Swapping residues in an antibody Fv against a ribonuclease P protein

The surface this Fv covers on the ribonuclease P protein component from Burkholderiaceae is made of two helices, the loop that follows one of them, and the edge of another loop nearby. Every structure and outcome here comes from computation, so none of the statements about binding rests on an experiment.

Target sequence: MKSSRIAELLKTRPATNGCWALYLEASINQQQPELGLAIAKKLAKRAVDRNKLKRLSRELIKSPAFGSKRDCVVKLRQAIGKNTQGKLRKHEQNTLRERLMELVHAAN

Starting Fv: VH: QVQLLQSGAELVRPGASVTLSCKASGYTFTDYQIHWVKQTPVRGLDWIGAFDPWFDAPASNQKVKGRAILTADKSSSTAYMELRSLTSEDSAVYYCTRFSTQIGMDVWGTGTTVTVSS VL: DVLMTQTPLSLPVSLGGQASISCRSSQSHLLKNSNKFREWYLQKPGQSPKLLIYKASNRASGVPDRFSGSGSGTDFTLKISRVETEDLGVYYCFQLFFFTATFGGGTKLEIK

Predicted structure:
Amino acid sequence: MKSSRIAELLKTRPATNGCWALYLEASINQQQPELGLAIAKKLAKRAVDRNKLKRLSRELIKSPAFGSKRDCVVKLRQAIGKNTQGKLRKHEQNTLRERLMELVHAAN
Amino acid sequence: QVQLLQSGAELVRPGASVTLSCKASGYTFTDYQIHWVKQTPVRGLDWIGAFDPWFDAPASNQKVKGRAILTADKSSSTAYMELRSLTSEDSAVYYCTRFSTQIGMDVWGTGTTVTVSS
Amino acid sequence: DVLMTQTPLSLPVSLGGQASISCRSSQSHLLKNSNKFREWYLQKPGQSPKLLIYKASNRASGVPDRFSGSGSGTDFTLKISRVETEDLGVYYCFQLFFFTATFGGGTKLEIK
Repeated sequence: MKSSRIAELLKTRPATNGCWALYLEASINQQQPELGLAIAKKLAKRAVDRNKLKRLSRELIKSPAFGSKRDCVVKLRQAIGKNTQGKLRKHEQNTLRERLMELVHAAN
Repeated sequence: QVQLLQSGAELVRPGASVTLSCKASGYTFTDYQIHWVKQTPVRGLDWIGAFDPWFDAPASNQKVKGRAILTADKSSSTAYMELRSLTSEDSAVYYCTRFSTQIGMDVWGTGTTVTVSS
Repeated sequence: DVLMTQTPLSLPVSLGGQASISCRSSQSHLLKNSNKFREWYLQKPGQSPKLLIYKASNRASGVPDRFSGSGSGTDFTLKISRVETEDLGVYYCFQLFFFTATFGGGTKLEIK
């Protein structure tokens, strides 16, 4: 997804929880719906952790339980690694997965 | 008219593979998932897996892990399920069905009978 | 894996009577709106399955209003008022999760 389209969706009203925001809008000019990811460095300082969260988001969006045919932006809202010196550990990754699953399920 | 046309009956030997087809018509193929469902008299309906032609994304039951390969050809609007390393427990009727998160499995194929025998 | 327990396995009813079929998931999921992917299917002899109920309580097109569904927690239920001969067959519950799905074991509805 082009960064300009991500910026447009970020101005709309998302579905949210403490960890994630999910933005859904109709595709422009009937183009194929796209996925955008907003994982800010200030919330996830290590590139390896940002890449893990991006892969997680792509996997969940492809699940049989996600049927949206709209452009979608997934945004991280909460800093990771509060108790682990900024590092994404397994337990926190599992929690973030669960919270995104809840949000994607509710948005359908 | 929305239809799912399934391939004909298969008679195969143990250890072989079979590929079942499901041709969709009457709707935009990439708008719906295709799900595959096994039926036997003893166990009834068993969900095997799904393929989302929009994402080119399969998902499958853990019980068929590595043996069931789900694919599709968007140009022909046809979904495929390959079952490998067949045993007599794979003898069943196999349905394809289209799925959406808004309605569920609203259109079903007529089924393909697979018989695995020596 | 998620287990789905459907009860009863066989359900004899009188014509005009009432029937109740229930399903229970082995997983206590804390996801909001678990009902979203809870469905009921009827298969008559020699036919493909047919969707009756989706989202736990919504009737599919052409399904009479004597069919009703509900769900709460790990449980969801199909009820049939005033059973008719056309209602006979095997009923299956279904639940989709994120990466897997499960049918119940089936309930054969029969006339006494």

Numbering runs sequentially along each chain, without an antibody scheme. At the start, the heavy chain reaches target Q32, P33 and the stretch from I61 to K69. The light chain covers target L60, S63 to A65, and the C-terminal end from M101 to N108. Each mutant is built on and compared with the reference, meaning the best design so far.

The first mutant combines heavy F55->T, light K32->S and light F99->V, and is predicted to be harmless. Heavy T55 trades target I61 and K62 for P33, light S32 loses the backbone hydrogen bond to target H105, and light V99 keeps target S63 but no longer reaches L60. New contacts from light L30 to target E98 and light N33 to target H105 may offset these losses. The reference stays.

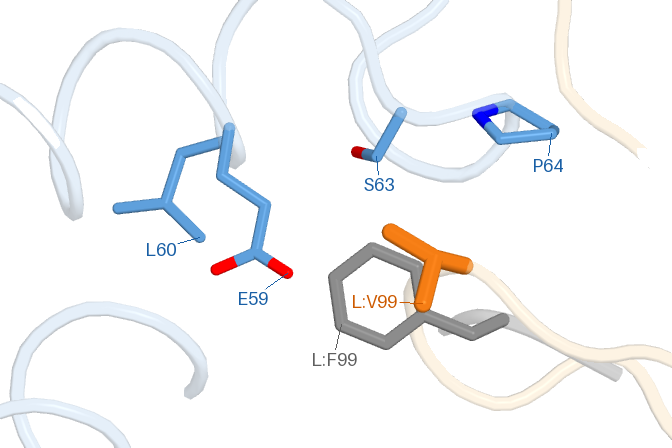
Light F99->V beside target E59, L60, S63 and P64, with the old side chain gray, the new one orange and the target blue. Dashes in these pictures mark polar contacts in a single prediction; the text goes by what most predictions agree on, which may be fewer bonds.

Heavy F99->K with light F99->L is predicted to be very harmful. The old heavy phenylalanine only grazes target P64, while the light one rests against L60 and S63. The mutant cannot be placed reliably. Since light 99 has just tolerated valine, the new charge in the heavy chain is the likelier culprit, though neither swap is tested alone.

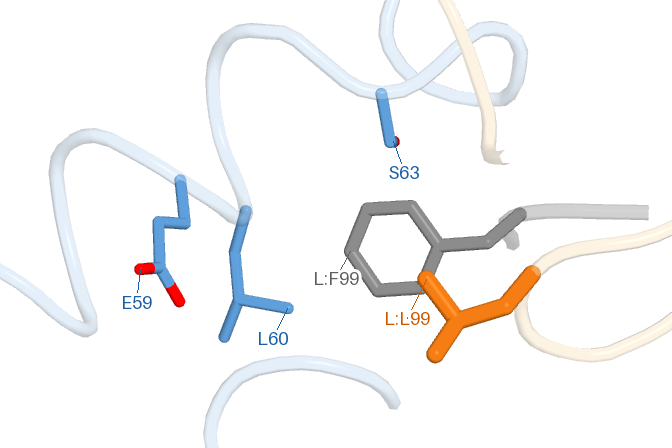
Light F99->L overlaid on the reference pose, near target E59, L60 and S63.

Heavy A59->F, heavy F99->L and light K36->N together come out as harmless in the prediction. Heavy F59 spreads from target P64 onto K62 and S63, and heavy L99 makes no lasting contact. Light N36 keeps the hydrogen bonds to the target backbone at H105 and N108 and adds A106, so a neutral donor can apparently stand in for lysine. Light F98 loses target A65, however, and the set is not kept.

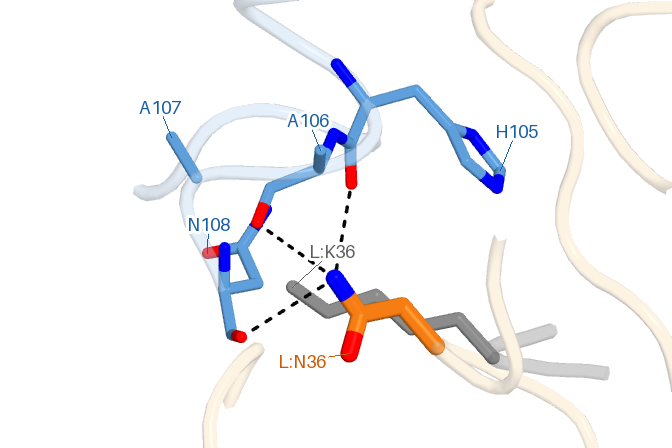
Light K36->N with target H105, A106, A107 and N108.

A very harmful result is predicted for light L31->F, S34->N and F37->D. Of the original residues, only light F37 holds steady contact, against target A65 and H105. No dependable complex emerges, but replacing that ring with a small charged group is a plausible cause.

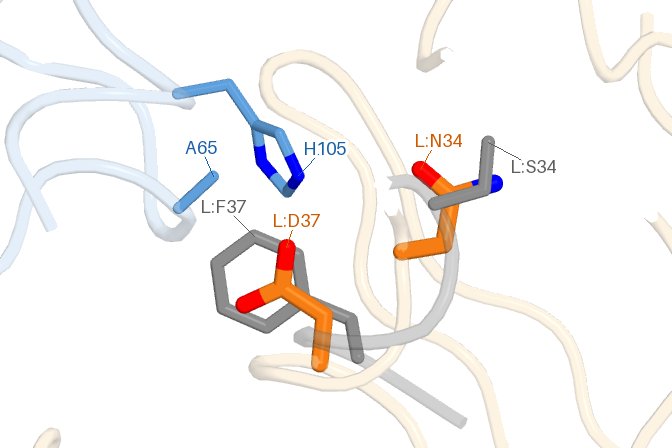
Light F37->D and S34->N, with target A65 and H105.

Heavy T30->Q, light K32->Q and light K36->M are predicted to be harmful as a group, and the mutant's position is uncertain. The first two sites bond to target K69 and H105 through their own backbones, which glutamine could still do. Methionine cannot donate the hydrogen bonds that lysine or asparagine offers the target's tail, so suspicion falls on light 36.

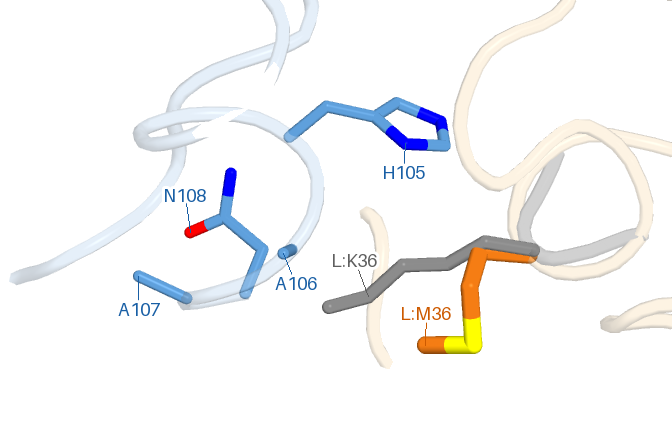
Light K36->M superimposed on the reference pose, beside target H105 through N108.

On its own, heavy Q33->S is predicted to be very harmful. The glutamine lies against target P64 and hydrogen bonds to its backbone. Serine is probably too short to do both, although there is no trustworthy model of the mutant to confirm it.

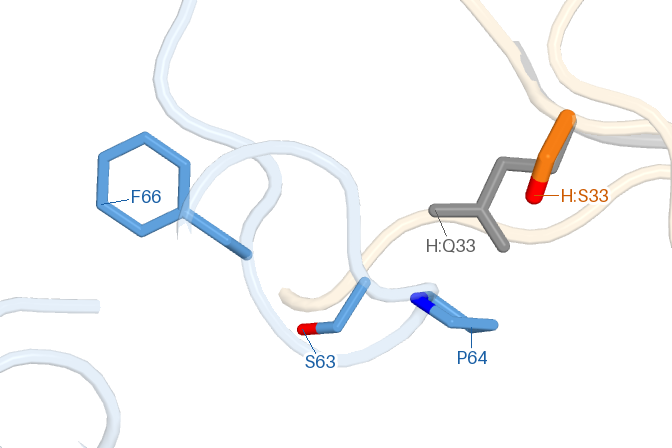
Heavy Q33->S placed on the reference pose, with target S63, P64 and F66.

Pairing heavy T30->D with heavy T101->L is predicted to be harmless. Heavy 30 loses its backbone bond to target K69, but neighboring heavy D31 forms a salt bridge with that lysine. Heavy L101 brushes target P64 to G67 and N108, where threonine sat firmly on A65. Light F37 also loses target A65, and light K36 its bond to H105. With no net gain, the reference is unchanged.

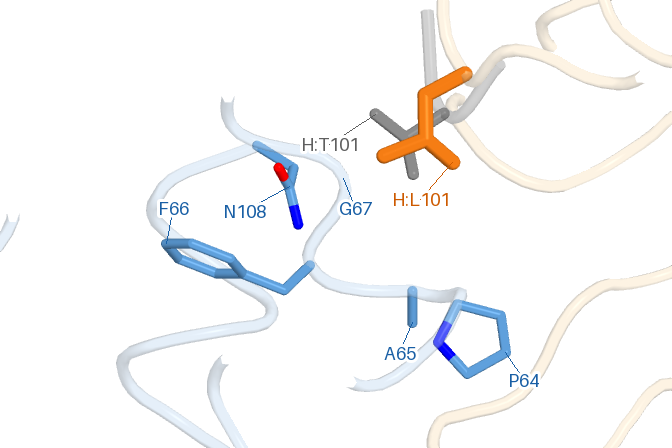
Heavy T101->L among target P64, A65, F66, G67 and N108.

Heavy Q33->Y, again a lone swap, is harmful according to the prediction, and yields no reliable pose. With both a smaller and a larger polar residue doing worse, the inference is that glutamine's length and amide suit the backbone at target P64.

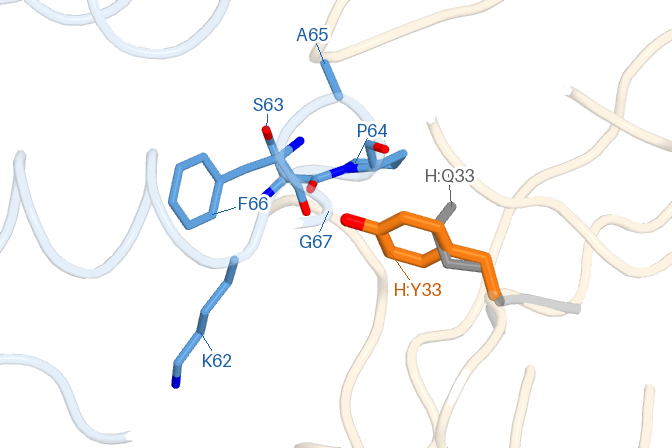
Heavy Q33->Y overlaid on the reference pose, beside target K62 through G67.

The combination of heavy D31->E, heavy A57->S and light L31->F is predicted to be helpful, and becomes the reference. Heavy 31 still only skims target K69. Heavy S57 keeps its contact with target K62 and adds a hydrogen bond to its backbone. Light F31 lies across target M101, E102 and H105, a helix face that leucine did not engage, while light F98 gains target H105 and light F99 gains E59. The ring looks valuable, but the credit is shared. Its success here also suggests it was not the main problem in the earlier mutant carrying it.

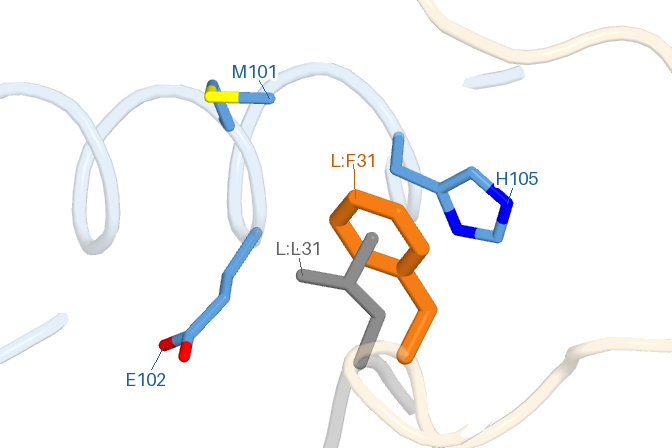
Light L31->F with target M101, E102 and H105.

For light F98->Y plus light F99->Y, the prediction is very harmful. In the reference, light F98 sits among target L60, A65, M101, V104 and H105, and light F99 meets E59, L60 and S63. The mutant's placement is unresolved, but a hydroxyl may be hard to accommodate in such largely nonpolar surroundings, especially at light 98.

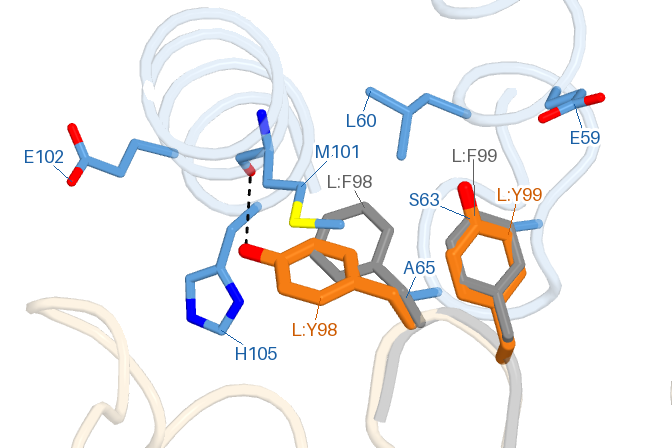
Light F98->Y and F99->Y, with target residues including L60, S63, M101 and H105.

Heavy F55->R alone is predicted to be helpful and is carried forward. Phenylalanine lay against target I61 and K62, whereas arginine leans on F66 and hydrogen bonds to the backbone of S68. Its long chain and polar tip seem suited to a loop offering both a ring and exposed backbone. Light F98 also gains a backbone bond to target S63 and light F99 reaches K62, though heavy T101 loses target G67.

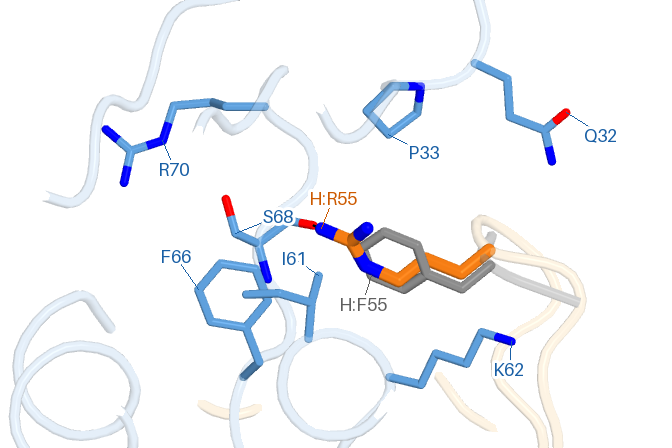
Heavy F55->R with nearby target residues including I61, K62, F66 and S68.

Making heavy W54->G, light F31->P and light F37->H at once is predicted to be very harmful. The tryptophan covered target Q31 to P33 and K69, with hydrogen bonds to Q32 and K69, while glycine hardly meets Q32 and P33. Light P31 retains only target H105, and light H37 is loose against A65 and H105. All three sites lose close contact, so blame cannot be divided.

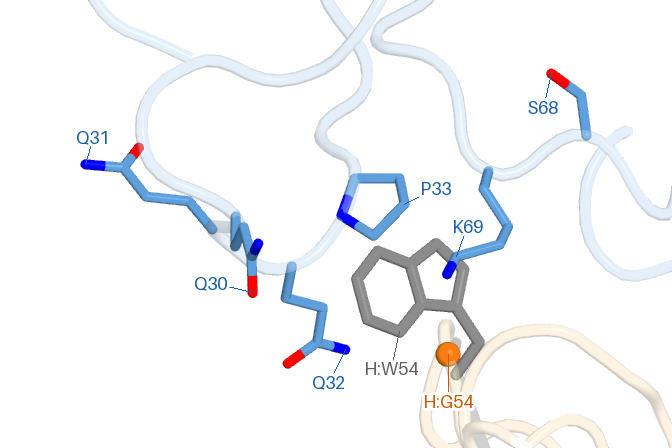
Heavy W54->G beside target Q30 to P33, S68 and K69.

Light F31->L, F37->K and F98->L make a mutant predicted to be harmful. Light L31 again fails to engage the helix. Light L98 keeps much of the old footprint but misses target L60, and light K37 still touches target A65 along with H105. Light K36 also loses its bond to target H105. Aliphatic chains seem to replace these rings only in part.

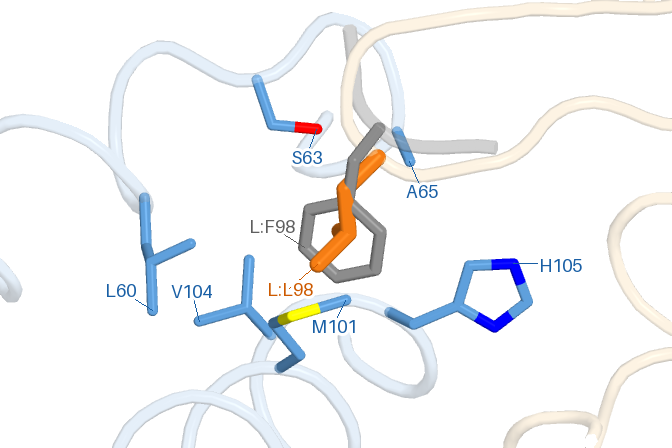
Light F98->L with target L60, S63, A65, M101, V104 and H105.

Heavy E31->D, a return to the starting residue, together with heavy D52->N is predicted to be very helpful, giving a new reference. Heavy 31 exchanges a backbone hydrogen bond to target K69 for a salt bridge, and heavy T30 takes up a backbone bond to that lysine. Heavy W54 shifts from target Q31 and Q32 toward G67 and S68. Heavy N52 only grazes target F66, where aspartate had no steady contact. Removing that charge may help the loop settle, but the two swaps are not separated.

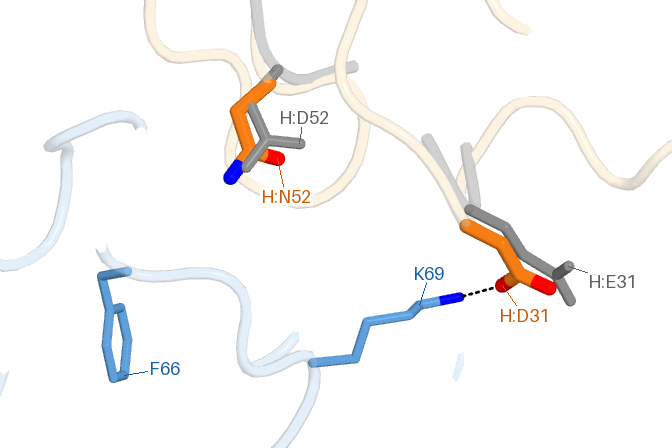
Heavy E31->D and D52->N, with target F66 and K69.

The prediction for heavy T30->S, heavy R55->V and light F37->E is very harmful. By now heavy R55 contacts target P33, I61 and F66 and bonds to the backbone of S68 and R70, whereas valine just brushes Q32 and P33. Heavy S30 loses the bond to target K69. Light E37 hydrogen bonds to target H105 but gives up A65, and the new bond evidently does not cover the losses.

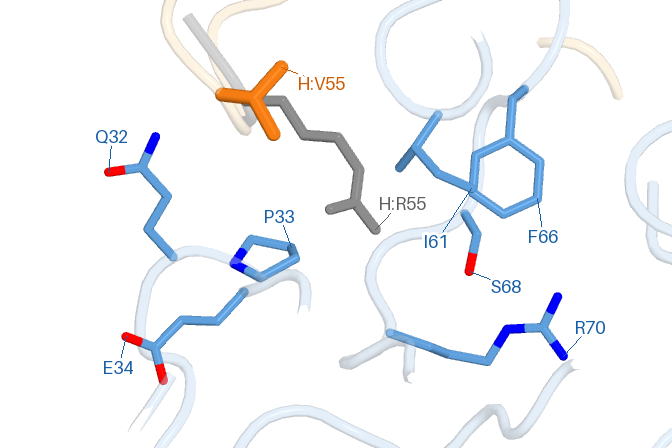
Heavy R55->V with target residues including P33, I61, F66, S68 and R70.

Heavy A50->N, heavy R55->N and light L96->M are likewise predicted to be very harmful. Heavy N50 moves closer to target P64, and light M96 preserves leucine's contacts with target P64 and A65. Heavy N55 makes only faint contact with target I61 and K62, and heavy T30, A59 and T101 each lose a contact. Losing the arginine's reach is a likely cause, since polarity alone does not preserve its bonds.

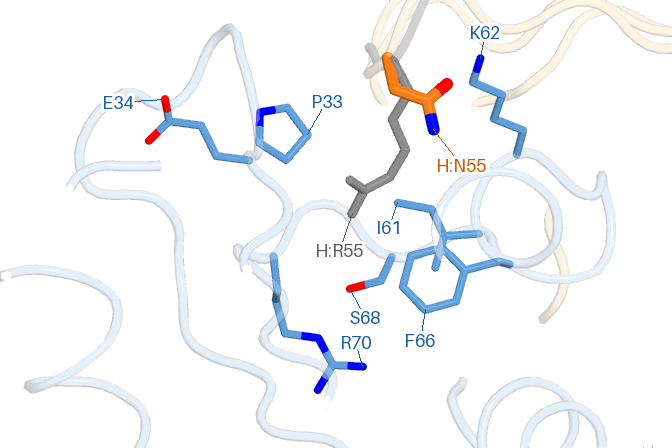
Heavy R55->N with target residues including I61, K62, F66, S68 and R70.

The best design overall carries heavy D52->N, heavy F55->R, heavy A57->S and light L31->F. It is predicted to be far better than the start, with a confidently modelled interface.

Final Fv: VH: QVQLLQSGAELVRPGASVTLSCKASGYTFTDYQIHWVKQTPVRGLDWIGAFNPWRDSPASNQKVKGRAILTADKSSSTAYMELRSLTSEDSAVYYCTRFSTQIGMDVWGTGTTVTVSS VL: DVLMTQTPLSLPVSLGGQASISCRSSQSHLFKNSNKFREWYLQKPGQSPKLLIYKASNRASGVPDRFSGSGSGTDFTLKISRVETEDLGVYYCFQLFFFTATFGGGTKLEIK

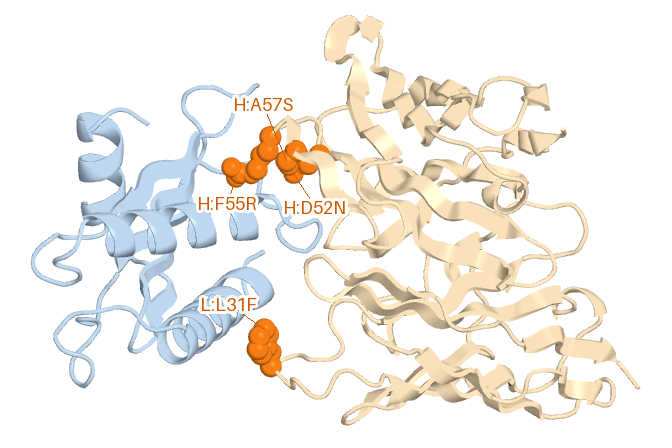
The whole final complex, with the target pale blue, the binder pale orange and side chains that differ from the start as orange spheres.

For this target, the predictions favor polar groups that reach the loop's backbone and aromatic rings against the helices. The clearest evidence, from single swaps, supports glutamine at heavy 33 for target P64 and arginine at heavy 55 for target F66 and S68. Grouped swaps support aspartate at heavy 31 for target K69, with neutral asparagine at heavy 52, tryptophan at heavy 54 and serine at heavy 57. On the light chain they favor phenylalanine at 31, 37 and 98 around target A65, M101 and H105, and a donor such as lysine or asparagine at 36 for the target's tail.

The predictions argue against serine or tyrosine at heavy 33. Less certainly, they also argue against giving up heavy R55 for a short residue, stripping heavy W54, or introducing lysine at heavy 99, an acid at light 37, or paired tyrosines at light 98 and 99.